Mutating a nanobody against a tetratricopeptide repeat protein

The target was a tetratricopeptide repeat protein from Streptomycetaceae.

Target sequence: MLAQALNNLANAWARSGEPATALPYVEESMSLLTGRSSDPYLVVSTKTYAQILHRLGRYDEAIDRIYQLRALGREQGSAHVEFDFAEFLGTVLDQRGQREPAIAHWRRALELATEQGRPAERLRARLAAD

Starting nanobody, numbered sequentially along the chain: QVQLQESGGGLVQPGGSLRLSCSASGSHFRTFAGGWYRQALGKQRELVANIFSDGFADYIDSVKGRFTISRDNAKNMVYLQMNSLKPEDTAVYFCNANVYTLDDYDDEYDYWGQGTQVTVSS

Predicted structure:
Amino acid sequence: MLAQALNNLANAWARSGEPATALPYVEESMSLLTGRSSDPYLVVSTKTYAQILHRLGRYDEAIDRIYQLRALGREQGSAHVEFDFAEFLGTVLDQRGQREPAIAHWRRALELATEQGRPAERLRARLAAD
Amino acid sequence: QVQLQESGGGLVQPGGSLRLSCSASGSHFRTFAGGWYRQALGKQRELVANIFSDGFADYIDSVKGRFTISRDNAKNMVYLQMNSLKPEDTAVYFCNANVYTLDDYDDEYDYWGQGTQVTVSS
Repeated sequence: MLAQALNNLANAWARSGEPATALPYVEESMSLLTGRSSDPYLVVSTKTYAQILHRLGRYDEAIDRIYQLRALGREQGSAHVEFDFAEFLGTVLDQRGQREPAIAHWRRALELATEQGRPAERLRARLAAD
Repeated sequence: QVQLQESGGGLVQPGGSLRLSCSASGSHFRTFAGGWYRQALGKQRELVANIFSDGFADYIDSVKGRFTISRDNAKNMVYLQMNSLKPEDTAVYFCNANVYTLDDYDDEYDYWGQGTQVTVSS
């Protein structure tokens, strides 16, 4: 599937330290998913898009995509998206210097991790460091 | 708080066109999605089209190819261009916005306009 391949390529470029190179690939992946709101790869590509924007330091745009991620995931019934939203939003806000709202979202992520039986050691460590 | 104002409704003949506009006003908010819903007499409100701030848009099947949703982020505007209008498009059209606050990034908030009437008649 072309949209999936483009998303995987975007992730590979971002992980190699080239998020600017990754950006057009994730943008094309999103474009190919237009009109396919039930495709589970829409949530996957939206998350990748947010991650690339965050690596580029484009925090307002990354936050927009994080909210888009939650909206799309809720429509698809994706339970994991609530954890991803809270954890990732907390991370972006913290790196932007907005510590108090970051902590609030990380506490929500910890609640979700507990309800879902996820490992939460990193979240507990982040919250204890304040 | 955020307030939404629709405009552009009216009476039009079948096959005609209308352009609906929705302006958002307020302070300390950022809109990440906008949309149009409609409610025909005696029916439930239904989604027509939705658009995210990156331009990703989706439509219900009955309006695909006839309606186009768009946004102007600088003006806080969302538009619905309605072409090839049919009598079954007659409804009150409501704009919708999903926002978050810029102070503490609270959960998303869902705001609605008061509605604008679109009537398609011969």

All structures and binding outcomes here were predicted by computation, and none was measured in an assay.

Round 1 made F32L, D54K and Y100W in the starting binder. F32 in CDR1 had rested on target Y67, D54 in CDR2 had contacted target Y49 and paired with R65, and Y100 in CDR3 had lain against target I63 and Y67, hydrogen-bonding to D64. The set was predicted to be strongly deleterious, and no reliable complex emerged. Lysine facing arginine may have been repulsive, though either aromatic replacement could also have contributed.

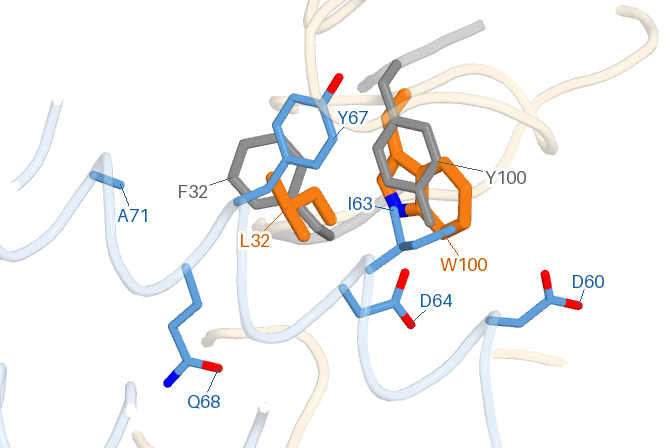
Y100W and F32L superimposed near target I63, D64 and Y67, with old side chains gray, new ones orange and target residues blue. Throughout, dashed lines are the polar contacts of just the one model drawn; the description keeps to bonds found in a majority of the models.

Round 2 introduced F56W, L102H and E108Q. Binder F56 in CDR2 had sat against target L33, T34 and L42. In CDR3, L102 had grazed target Q98, while E108 had contacted target Y67 and formed a salt bridge with R70. The prediction was again strongly deleterious. The binder could not be placed with confidence, perhaps because tryptophan was too bulky or glutamine lacked the charge.

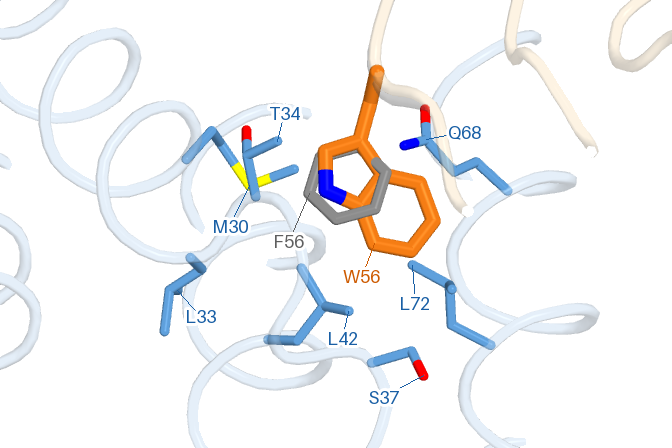
F56W superimposed near target L33, T34 and L42.

Round 3 combined F56L, Y100L and D106E. The two rings had covered the target's L33 patch and its I63 and Y67 patch, respectively, whereas binder D106 had only brushed target Y67. Together these were predicted to be strongly deleterious, leaving no trustworthy pose. Leucine offers less surface and cannot replace tyrosine's hydrogen bond, which may have mattered.

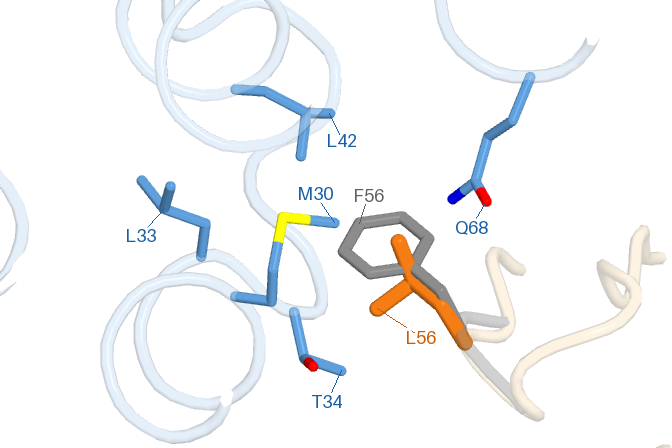
F56L superimposed near target M30, L33, T34 and L42.

Round 4 tested D54N, D58N and N98R. Binder D54 had paired with target R65, D58 had hydrogen-bonded to target S37, and N98 had made no lasting contact. This combination was predicted to be beneficial and became the incumbent. N54 stayed against target Y49 and R65, trading the salt bridge for a hydrogen bond to Q68. N58 and R98 only brushed target S37 and A71, respectively, and binder F32 gained contact with target D64. Making the binder less negative may have suited a helix bearing target D60, E61 and D64, but no single mutation could be credited.

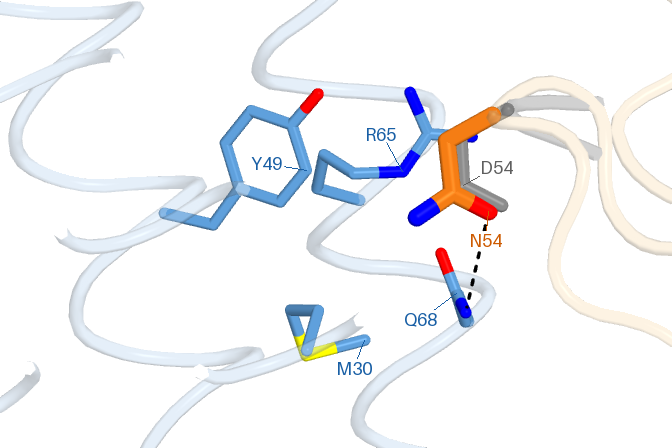
D54N beside target Y49, R65 and Q68.

Round 5 applied R30H, F52L and Y100K to the new incumbent. Binder R30 in CDR1 had contacted target D60 and formed a salt bridge with D64, F52 in CDR2 had rested on target Q68, A71 and L72, and Y100 had bridged target I63, D64 and Y67. The result was predicted to be strongly deleterious. The binder shifted, with L52 against target G117 and R118, K100 grazing target R15, and H30 lacking a steady partner. Weakening three contacts along one helix probably released the original pose.

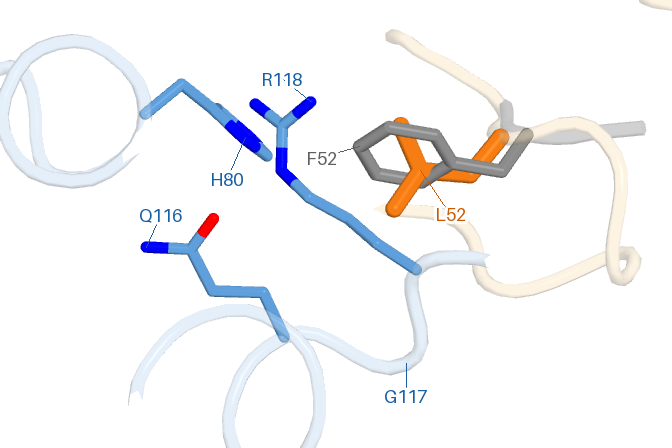
F52L near target G117 and R118, with the designs superimposed.

Round 6 paired F52W with R98K. Binder F52 had covered target Q68, A71 and L72, and R98 had just reached A71. The pair was predicted to be neutral, so the incumbent stayed. W52 retained Q68 and L72, while K98 had no stable contact. Binder N54 lost target Y49 and its bond to Q68, and F56 exchanged target L33 for S31. The larger ring seemed to fit at the price of small adjustments in CDR2.

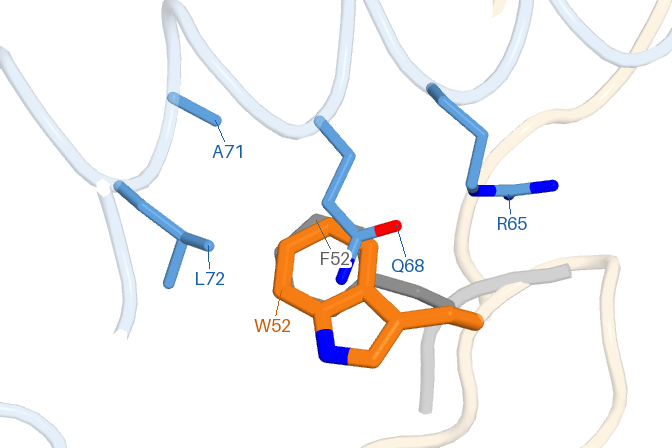
F52W beside target Q68, A71 and L72.

Round 7 made R30Y and Y100S, replacing two binder residues that had both bonded to target D64. A strongly deleterious effect was predicted. The pose changed, with Y30 meeting target P119 and the backbone of G117, and S100 finding no steady partner. As in round 5, losing both of these links to D64 may have unseated the binder.

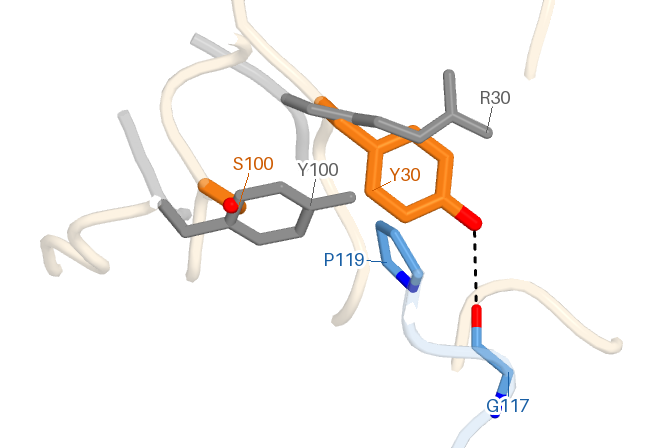
R30Y and Y100S with target G117 and P119, with the designs superimposed.

Round 8 brought T101S and D106A into CDR3. Binder T101 had lacked a steady contact, and D106 had lightly touched target Y67, R70, F85 and H105. These mutations were predicted to be beneficial, and the variant became the incumbent. S101 remained without a partner, and A106 only brushed target Y67 and H105. The contacts did not explain the gain, although removing a charge from this very acidic loop might have favored its bound shape.

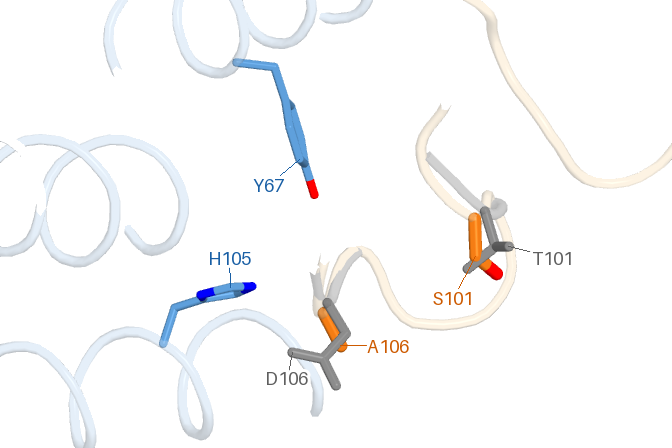
D106A and T101S with target Y67 and H105.

Round 9 tried F52N and Y105H. Binder F52 had occupied the largely nonpolar patch at target A71 and L72. Binder Y105 in CDR3 had lain against target I63 and L93, its backbone hydrogen-bonding to target Y67 and H105. The pair was predicted to be strongly deleterious and gave no dependable complex. Smaller, more polar side chains were probably poor cover for these hydrophobic surfaces.

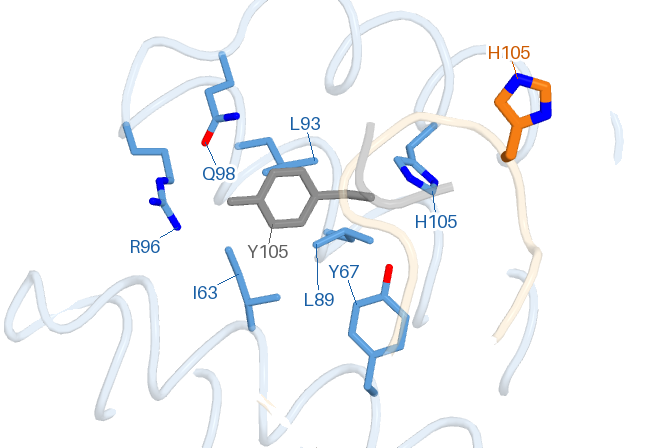
Y105H superimposed near target I63, Y67, L93 and H105.

Round 10 introduced F56I and Y105L. In the incumbent, F56 had contacted target M30, L33, T34 and L42, and Y105 had covered target I63 and L93. The change was predicted to be neutral and was not kept. I56 retained all but L33, and L105 reached target I63, L89, L93 and R96, keeping the backbone bond to target H105. Binder A57 gained backbone bonds to target T34 and G35, and N58 bonded to target S37, but S53 lost its bond to target D64. Branched hydrophobic groups could apparently stand in for both rings.

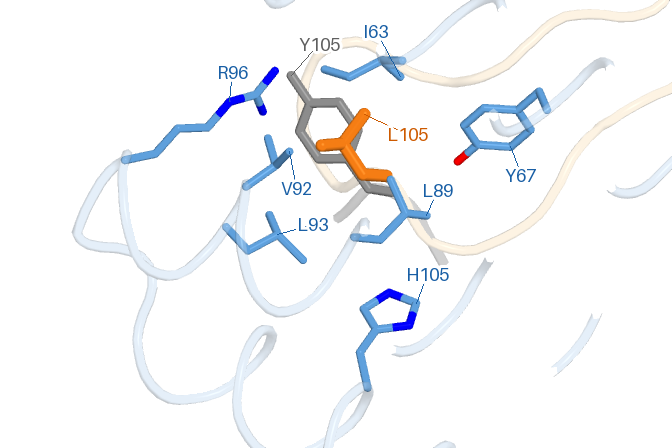
Y105L among target I63, L89, L93 and R96.

Round 11 combined N54L, F56Y and R98I. Binder N54 had contacted target Y49 and R65 and bonded to Q68, F56 had covered the target's M30 and L42 patch, and R98 had grazed target A71. Here the prediction was strongly deleterious, with no credible placement. Leucine could not supply the hydrogen bond, and tyrosine may have put a hydroxyl into nonpolar surroundings.

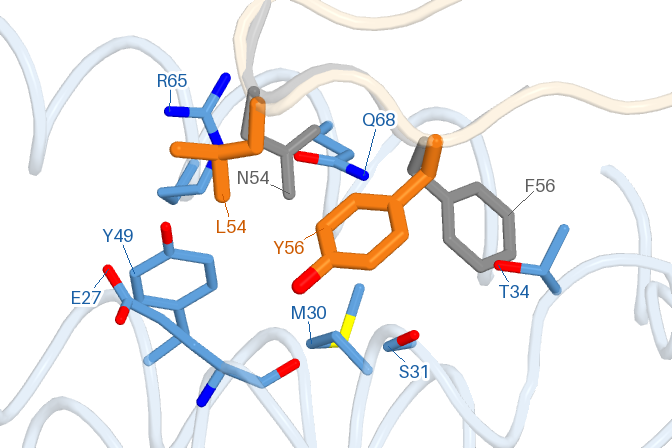
F56Y and N54L superimposed near target M30, T34, Y49, R65 and Q68.

Round 12 made F32Y, Y105M and D107R. Binder F32 had rested on target D64, Y67 and Q68, Y105 on target I63 and L93, and D107 in CDR3 had formed a salt bridge with target R70. The set was predicted to be deleterious. Y32 kept only Y67, M105 moved to target P101 while still bonding to target H105, and R107 merely brushed Y67. Binder A106 gained a backbone bond to Y67. Reversing the charge opposite R70 was a plausible cause, alongside the lost packing.

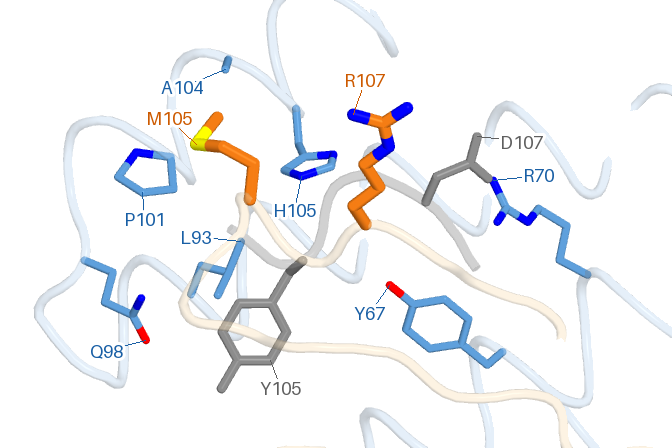
Y105M and D107R with target Y67, R70, P101 and H105.

Round 13 paired F32Y with D107I, again changing the binder's ring on target Y67 and an acid facing target R70. This too was predicted to be deleterious. Y32 contacted target D64 and Y67, but I107 only grazed Y67. Binder Y105 left target I63 and L93 for P101 and lost its bond to Y67, despite new bonds from binder Y100 and L102 to target D60 and Q98, respectively. The salt bridge may have helped seat CDR3.

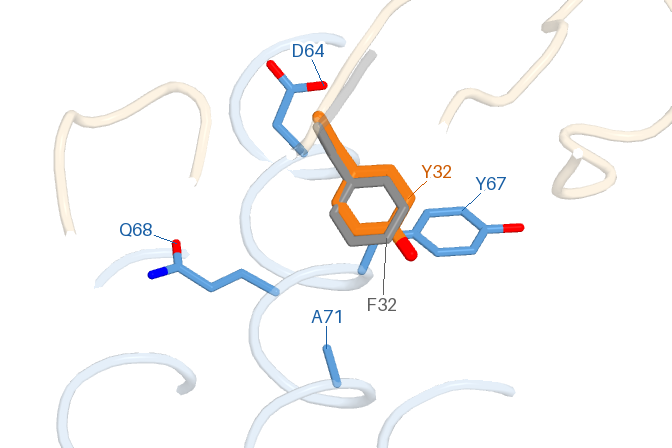
F32Y beside target D64, Y67 and Q68.

Round 14 tested S53N, A57T and D107I. In CDR2, S53 had hydrogen-bonded to target D64 and R65, and A57 had skimmed target T34 and G35, while D107 had paired with target R70. The outcome was predicted to be deleterious. N53 kept both bonds and T57 bonded to T34 and G35, but the salt bridge was gone. Binder F32 lost target D64 and Q68, and N54 lost target Y49. Rounds 12 to 14 all removed D107, suggesting that its charge mattered, though it was never changed alone.

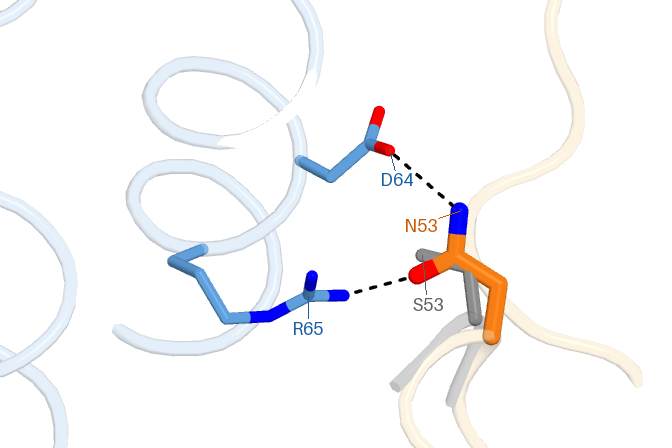
S53N beside target D64 and R65.

Round 15 introduced S53I, Y100F and Y105T. The binder's S53 and Y100 had both hydrogen-bonded to target D64, S53 also to R65, and Y105 had covered target I63 and L93. These mutations were predicted to be strongly deleterious. I53 touched D64 and F100 stayed on target I63 and Y67, but neither made a hydrogen bond. T105 only grazed target H105, and binder D107 lost its salt bridge. Losing two hydroxyls at D64 and hydrophobic bulk at binder position 105 probably loosened the interface.

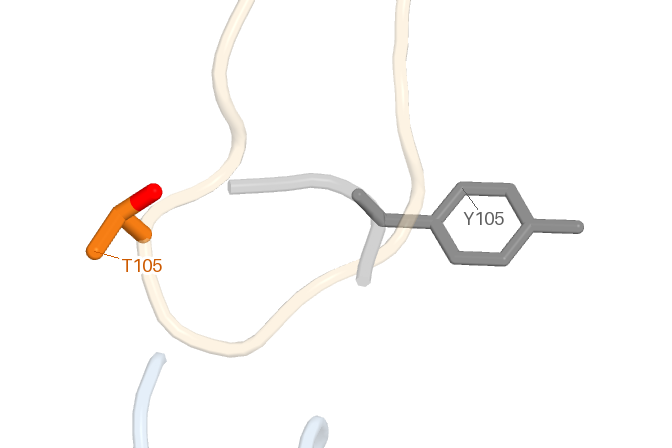
Y105T with the designs superimposed and no target residue near enough to draw.

The best design was the incumbent from round 8, carrying D54N, D58N, N98R, T101S and D106A. It was predicted to be far better than the start, with a confidently modelled interface.

Final sequence: QVQLQESGGGLVQPGGSLRLSCSASGSHFRTFAGGWYRQALGKQRELVANIFSNGFANYIDSVKGRFTISRDNAKNMVYLQMNSLKPEDTAVYFCNARVYSLDDYADEYDYWGQGTQVTVSS

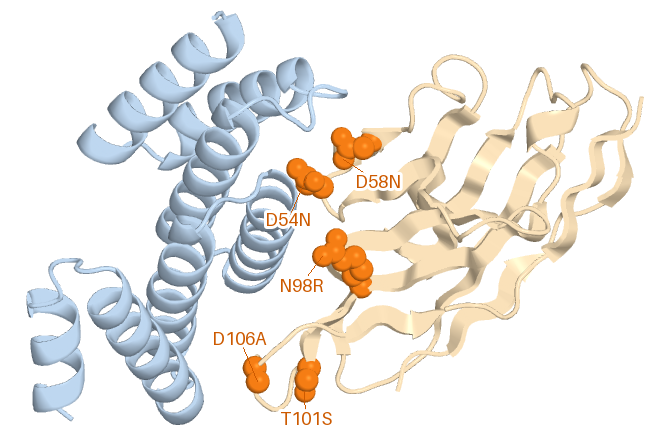
The final complex, with the target pale blue, the binder pale orange and the mutated side chains as orange spheres.

The predictions favored a binder that gripped the target helix from D60 to L72, although no mutation was tested alone. Target D64 was met by binder R30 and the hydroxyls of S53 and Y100, and target Y67 by the rings of F32 and Y100. Target R70 appeared to want acids at binder positions 107 and 108. Binder position 52 suited an aromatic against target A71 and L72, and position 54 suited asparagine beside target R65 and Q68. Positions 56 and 105 suited sizeable hydrophobic groups, with isoleucine and leucine, respectively, tolerated together.

The predicted gains came from rounds that removed aspartates at binder positions 54, 58 and 106 while leaving the main hydrophobic contacts intact. The predictions disfavored combinations that replaced Y100 or R30, removed the acids facing target R70, or put small polar residues at binder positions 52 and 105.